# Minibinder mutants against homocitrate synthase

The target was homocitrate synthase from Mycolicibacter arupensis, possibly a single domain of it.

Target sequence: FVATYGRCAGPLRLGRWRCLDADQPAARLGLQGRTYQATIAIGDRAGTCTAAANGPLAALTEMLYAQGITLEILGFHQLDCGTETATFIHGSNGRETAWAVGFAPDAASSAVDAVVTCVNRLLTAGSAPPAG

Starting binder sequence: MDEEMEKVKKLIERALKESNLSEEQKRREKIRLYGIHLALSDELDEDVDIEKLIRLGVESLEAMAEYLKEKGYYEKFKKAVKEFGGQ

In silico complex, binder last:
């Protein structure tokens, strides 16, 4: 479980992430899209979350919203970096904005990593004055 | 679609290819410079020469900073560097 929680850049940590209906053709999906499941840990609290959405980022933001974490994605860009993809996200919690970068071999995992990083920056920015 | 950022990407890649940086340094600088330009993309007006800015950034963040300070974008540049340029 420690390995599945290994993104220790802040209070939000994402564990196992999966799409429950990845084998369904896109033509058979309804307006809600695919069903995603993840383990989400915030501080010392962890739970399994599920959301239906038209992509992994939309699903993740719905899961976070259910946990009381607001994120609006204002910008999204991906850049190939050899064997990995870098994802750049500009996010807002309604009070502040932050940029974050995520990395993974595949685009979806890279985007998920970027969102987690962005949320952690926003969570720490409100309480962490001039340390940096 | 970010046609502007696709141009920025290609200009960064060209400038890095012409540099003496190692392949690992080129990879790190590509990510850093792309992020800085992303953070600045809606902040800069037509008085900034983007190709010149990119070439200065490959030389050093200090050279990039001096150009943007002259153009009046230093505070926005410092914020962008904090987001992507930290050591």
């Amino acid at each position: 479980f420690v390995a599945t929680y290994g993104r220790c850049a802040g209070p939000l940590r994402l564990g196992r992430w999966r799409c429950l209906d990845a084998d369904q053709p896109a033509a058979r999906l309804g307006l809600q899209g695919r069903t995603y499941q993840a383990t989400i840990a915030i501080g010392d609290r962890a739970g399994t979350c599920t959301a239906a959405a038209n992509g992994p980022l939309a699903a993740l933001t719905e899961m976070l919203y259910a946990q009381g974490i607001t994120l609006e994605i204002l910008g999204f860009h991906q850049l190939d970096c050899g064997t990995e993809t870098a994802t750049f996200i500009h996010g807002s919690n309604g009070r502040e904005t932050a940029w974050a970068v995520g990395f993974a071999p595949d685009a979806a995992s890279s985007a998920v990593d970027a969102v987690v990083t962005c949320v952690n920056r926003l969570l720490t920015a409100g309480s962490a004055p001039p340390a940096g | 679609m970010d046609e502007e950022m696709e141009k920025v990407k290609k200009l960064i890649e060209r400038a890095l290819k012409e540099s003496n940086l190692s392949e690992e340094q080129k990879r790190r600088e590509k990510i850093r410079l792309y992020g800085i330009h992303l953070a600045l993309s809606d902040e800069l007006d037509e008085d900034v020469d983007i190709e010149k800015l990119i070439r200065l950034g490959v030389e050093s963040l200090e050279a990039m900073a001096e150009y943007l300070k002259e153009k009046g974008y230093y505070e926005k540049f410092k914020k962008a560097v904090k987001e992507f340029g930290g050591q």

All structures and binding effects below were predicted by computation, not measured.

## 1. Positions 27 and 34

The mutations were R to F at position 27 and Y to I at position 34, both in binder helix 2. R27 had rested against target C81, and Y34 against L79 and F88. Of the starting design and this mutant, the better predicted binder was the starting design. F27 added target Y5 and F103, and I34 kept the tyrosine's partners, but the binder shifted. The shift probably hurt, since binder K30 lost its hydrogen bond to the target's D80 backbone and binder I31 left C81.

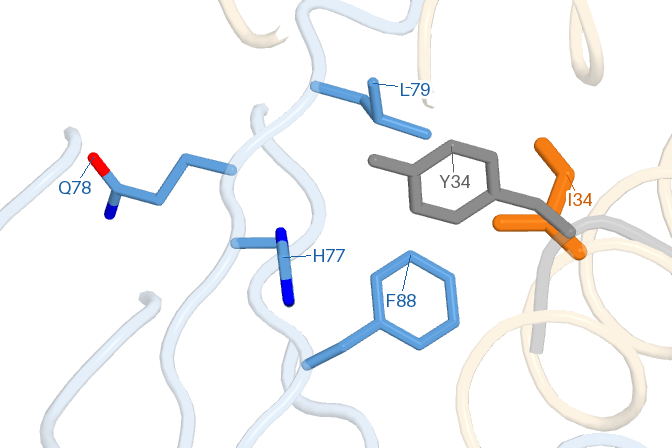
Y to I at position 34 near target H77, L79 and F88, with the old side chain gray, the new one orange and target residues blue. Throughout, dashed lines are the polar contacts of just the one model drawn; the text counts only contacts that most of the models share.

## 2. Positions 30, 38 and 83

This mutant combined K to E at position 30, L to Q at 38 and E to M at 83. K30 had contacted target L79 and the D80 backbone, and L38 had lain against H77, F88 and W99. E83, in binder helix 5, had hydrogen-bonded to the target's W99 backbone and formed a salt bridge with R121. These mutations greatly weakened predicted affinity. The binder could not be placed reliably, perhaps because several anchors changed at once.

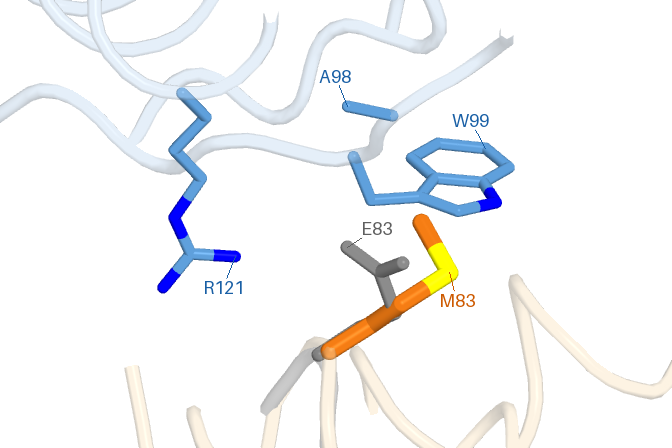
E to M at position 83, overlaid on the earlier design's placement, near target A98, W99 and R121.

## 3. Positions 2 and 30

The mutations were D to E at position 2 and K to R at 30. D2 had grazed target H77, while K30 had engaged L79 and D80. Per the model, binding fell below the best design so far. E2 found no stable partner, and R30 kept only L79. Binder E83 also lost its bond to the target's W99 backbone. Positive charge alone seemed insufficient at position 30.

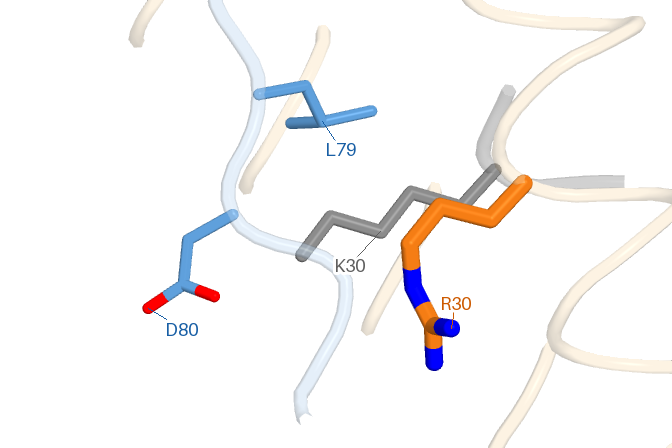
K to R at position 30, beside target L79 and D80.

## 4. Positions 30, 38 and 83

This mutant carried K to S at position 30, L to M at 38 and E to G at 83. The old residues had touched target L79 and D80, the H77/F88/W99 patch, and W99 and R121, respectively. The best design so far was by a wide margin the better predicted binder. No dependable placement emerged. Serine and glycine probably lacked the necessary reach, though no single mutation could be blamed.

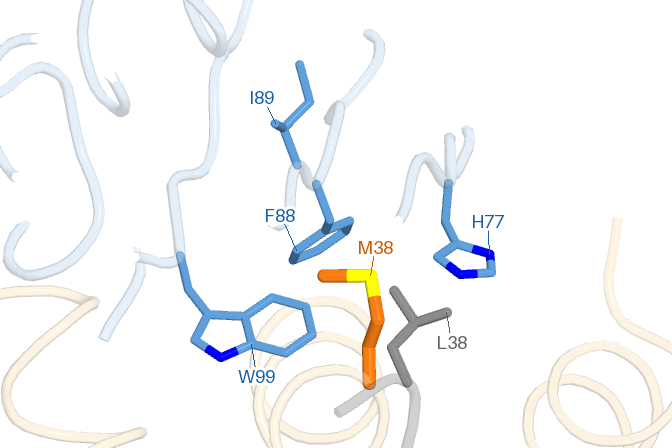
L to M at position 38, near target H77, F88 and W99.

## 5. Positions 12, 29 and 83

The mutations were I to L at position 12, E to R at 29 and E to Q at 83. Of the old residues, only E83 had consistently touched the target, at W99 and R121. The combination improved predicted affinity and was carried forward. L12 and R29 stayed clear of the target. Q83 gave up the salt bridge and the W99 hydrogen bond, but still leaned on W99 and bonded to R121 through its own backbone. Binder R27 gained a salt bridge with target E84, which may have compensated.

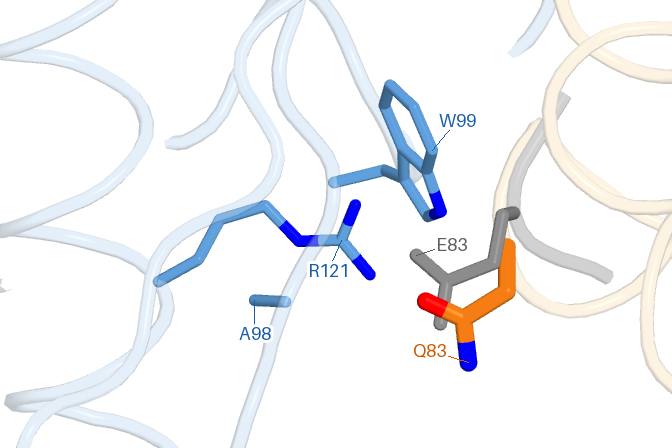
E to Q at position 83, near target A98, W99 and R121.

## 6. Positions 34 and 38

This mutant paired Y to F at position 34 with L to K at 38. Both old residues had touched target H77 and F88, with Y34 also reaching L79 and L38 reaching W99. Modelled binding dropped far below the best design so far. The binder's position was uncertain. Burying lysine's charge against aromatic rings was a plausible cause, although the mutations were not separated.

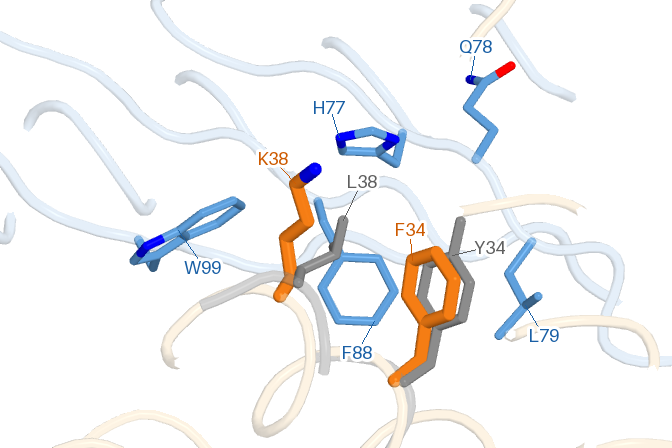
Y to F at position 34 and L to K at 38, near target H77, L79, F88 and W99.

## 7. Positions 30, 34 and 38

The mutations were K to A at position 30, Y to F at 34 and L to V at 38. Together, the old residues had covered target H77, L79, D80, F88 and W99. Against this mutant, the best design so far was predicted to bind much better. F34 kept the tyrosine's contacts, but A30 lost the D80 bond and only brushed L79, while V38 fell short of F88. The shorter side chains probably loosened helix 2's fit.

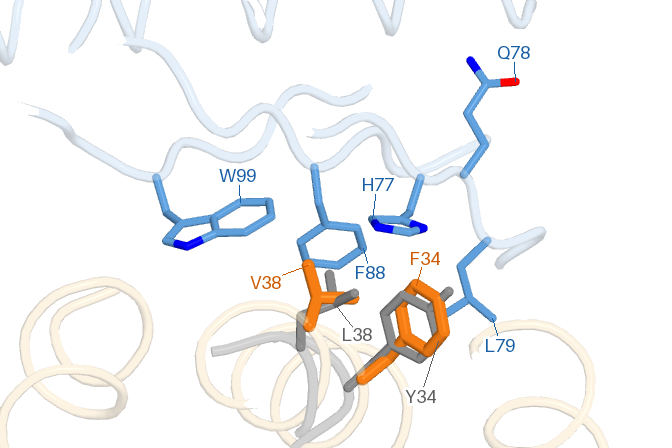
Y to F at position 34 and L to V at 38, facing target H77, L79, F88 and W99.

## 8. Positions 28, 34 and 82

This mutant combined R to E at position 28, Y to W at 34 and K to L at 82. R28 had skimmed target F1, Y34 had met H77, L79 and F88, and K82 had lacked a regular partner. The set weakened predicted affinity. W34 reached the same residues, E28 lost F1, and L82 grazed R121. These small differences did not explain the decline.

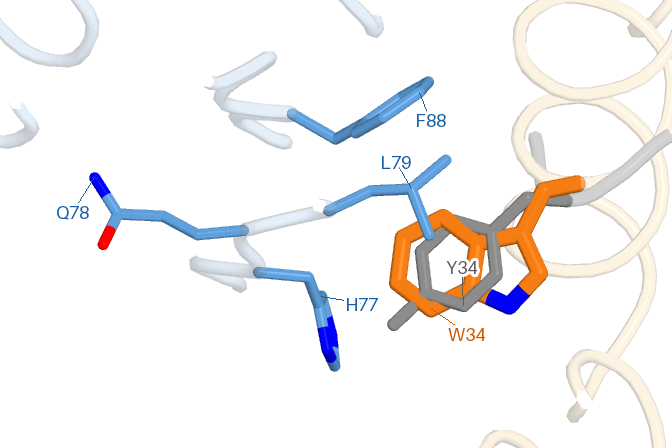
Y to W at position 34, near target H77, L79 and F88.

## 9. Positions 83 and 84

The mutations were Q to V at position 83 and F to D at 84. Q83 had engaged target W99 and R121, and binder F84 had nestled among Y5, F88, W99 and V101. Computed binding fell steeply relative to the best design so far. V83 kept only W99, and D84 made just glancing contact with F1, Y5 and R121. A small, charged side chain likely suited this hydrophobic patch poorly.

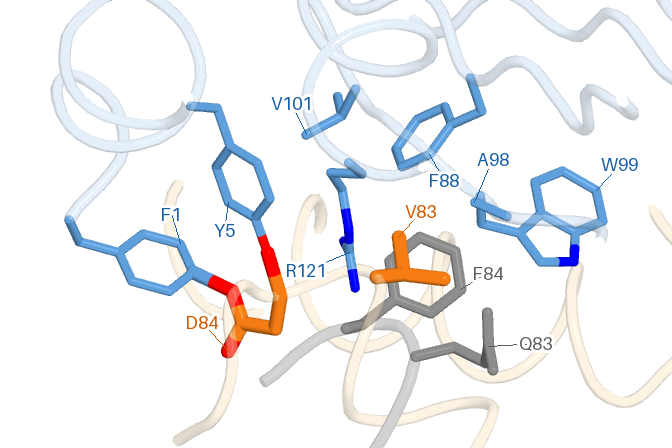
Q to V at position 83 and F to D at 84, near target F88, W99, V101 and R121.

## 10. Positions 28 and 84

This mutant paired R to K at position 28 with F to Y at 84. R28 had lightly touched target F1, while F84 had sat against Y5, F88, W99 and V101. Of the two designs, the best so far was the much stronger predicted binder. K28 lost F1, and Y84 kept all of phenylalanine's partners. The contacts did not account for so large a drop, though burying a hydroxyl may have been costly.

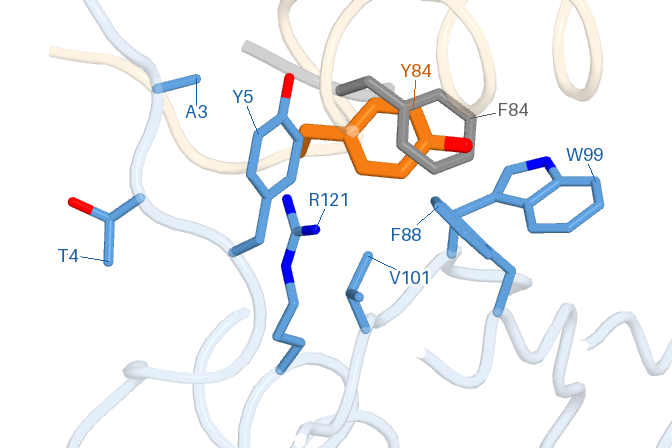
F to Y at position 84, near target Y5, F88, W99 and V101.

## 11. Positions 30, 83 and 84

The mutations were K to R at position 30, Q to M at 83 and F to G at 84. K30 had held target L79 and D80, Q83 had held W99 and R121, and F84 had covered the patch around V101. Predicted affinity was greatly weakened. The binder had no reliable placement. Glycine probably left the patch uncovered and may have destabilized helix 5.

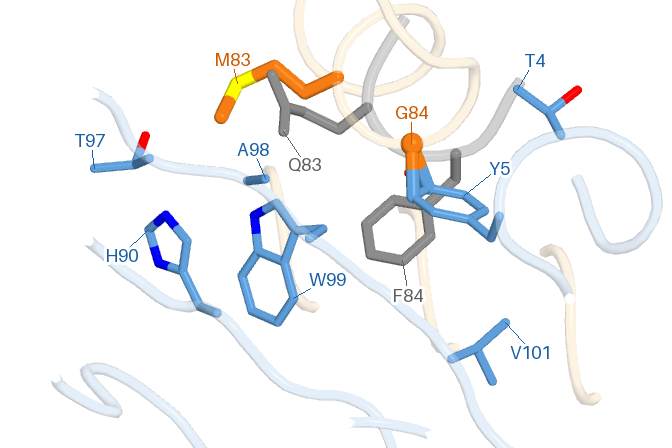
Q to M at position 83 and F to G at 84, near target Y5, W99 and V101.

## 12. Positions 82, 83 and 84

This mutant carried K to Q at position 82, Q to L at 83 and F to Y at 84. K82 had made no lasting contact, Q83 had met target W99 and R121, and F84 had met Y5, F88, W99 and V101. Per the model, binding declined from the best design so far. Q82 stayed free, L83 lost the backbone bond to R121, and Y84 lost Y5. Binder R27's salt bridge with target E84 also disappeared, so lost polar contacts may have contributed.

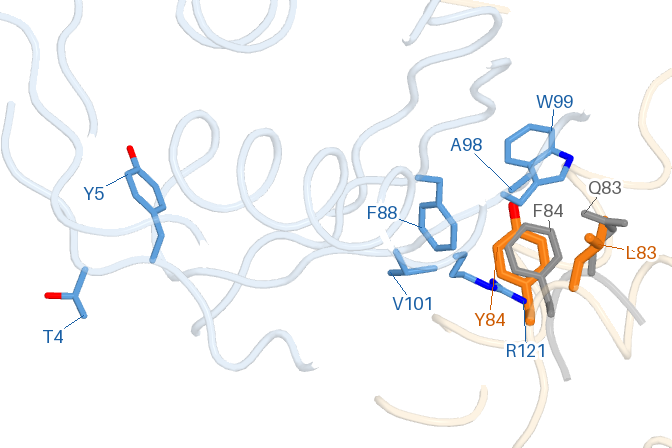
Q to L at position 83 and F to Y at 84, near target F88, W99, V101 and R121.

## 13. Positions 9, 14 and 85

The mutations were K to E at position 9 and R to E at 14, both in helix 1, and G to E at loop position 85. K9 had touched target L79, R14 had lacked a stable partner, and G85 had grazed Y5. The mutant was predicted to bind better than the best design so far and replaced it. E9 kept L79, while E14 and E85 made no persistent contact. Binder A39 now met target W99, and Q83 regained the W99 backbone bond. A subtle reseating may have helped, but no single mutation could be credited.

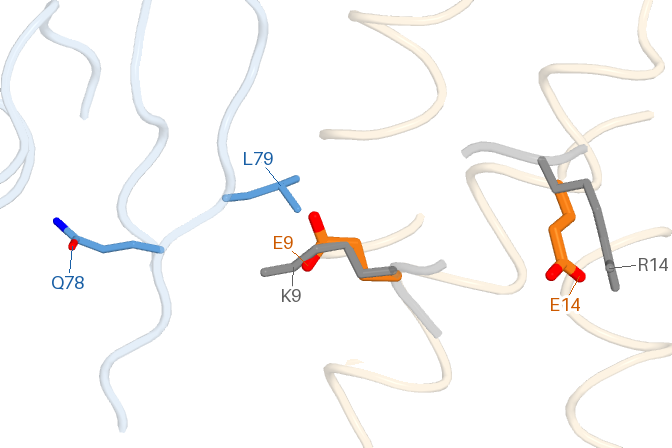
K to E at position 9 and R to E at 14, with target Q78 and L79.

## 14. Positions 5, 38 and 83

This mutant combined M to Y at position 5, L to V at 38 and Q to M at 83. M5 had brushed target H77, L38 had contacted H77, F88 and W99, and Q83 had bonded to W99 and R121. The mutations weakened predicted affinity. Binder Y5 settled against H77 and V38 kept leucine's partners, but M83 lost the W99 hydrogen bond. Methionine's lack of an amide, or valine's smaller volume, may have been responsible.

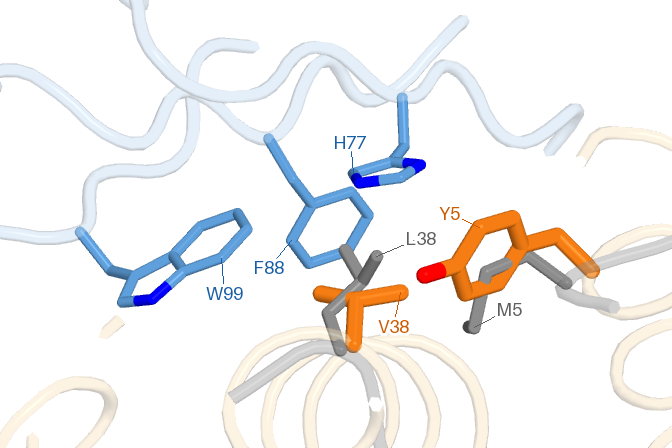
M to Y at position 5 and L to V at 38, near target H77, F88 and W99.

## 15. Positions 31, 38 and 84

The mutations were I to W at position 31, L to Y at 38 and F to M at 84. All three old residues had touched target F88, with I31 also on C81 and F103, L38 on H77 and W99, and F84 on W99 and V101. Modelled binding sank far below the best design so far. W31 traded C81 and F88 for V101, and M84 lost V101. Y38 left H77 for G75 and a hydrogen bond to the F76 backbone. The binder shifted, probably pushed by the larger rings.

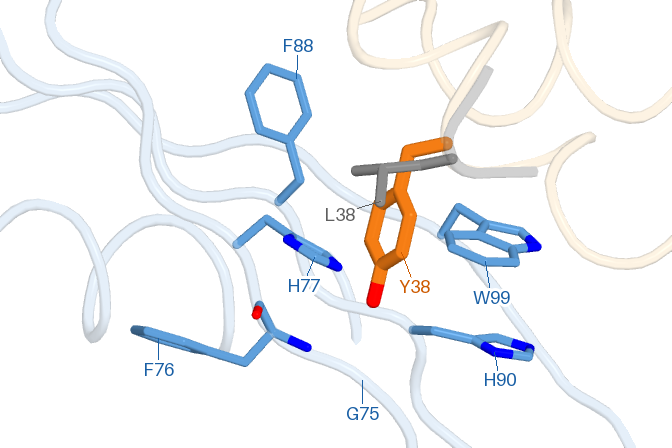
L to Y at position 38, near target G75, F76, H77, F88 and W99.

## 16. Positions 34 and 41

This mutant paired Y to V at position 34 with S to K at 41. Y34 had lain against target H77, L79 and F88, while S41 had made no regular contact. Compared with the best design so far, the mutant was the better predicted binder and was kept. V34 retained L79 and F88, and K41 stayed off the target. Binder E9 gained a hydrogen bond to H77, possibly because removing the ring opened access to it.

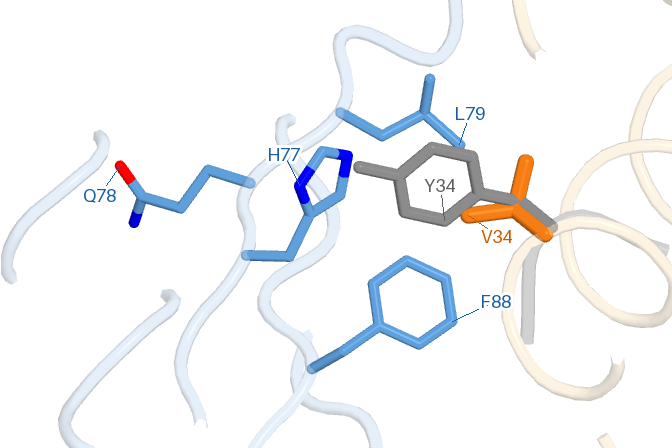
Y to V at position 34, near target H77, L79 and F88.

## The best design and what the target favored

Mutant 16, which included the mutations of mutants 5 and 13, was best overall. It was predicted to bind far better than the start, with a confidently modelled interface.

Final binder sequence: MDEEMEKVEKLLEEALKESNLSEEQKRRRKIRLVGIHLALKDELDEDVDIEKLIRLGVESLEAMAEYLKEKGYYEKFKKAVKQFEGQ

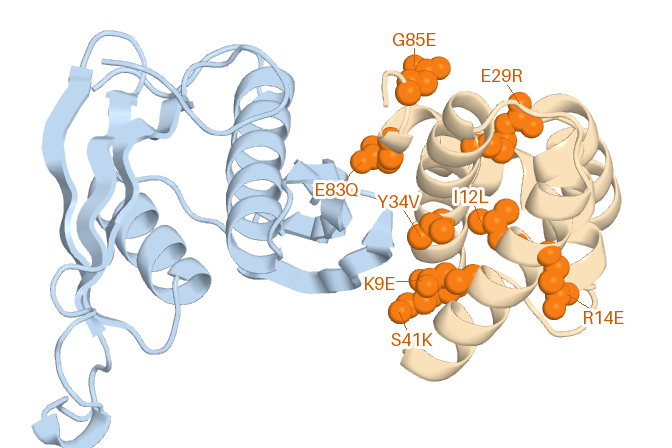
The final complex, with the target pale blue, the binder pale orange and side chains differing from the start as orange spheres.

The predictions favored hydrophobic coverage of the target's strands by binder I31, V34, L38 and F84, all converging on target F88. Leucine at 38 and phenylalanine at 84 also covered W99, and every mutant replacing either fared worse, though always alongside other mutations. Position 34 accommodated a small valine, but isoleucine had appeared in a losing mutant, so size alone was no guarantee.

Around this core, the predictions favored lysine at binder position 30 for the target's D80 backbone, arginine at 27 for E84, glutamate at 9 for H77 and glutamine at 83 for the W99 backbone. A salt bridge to target R121 appeared dispensable. They argued against charged residues at 38 or 84, tyrosine or glycine at 84, nonpolar residues at 83, and combinations of bulky rings that displaced the binder.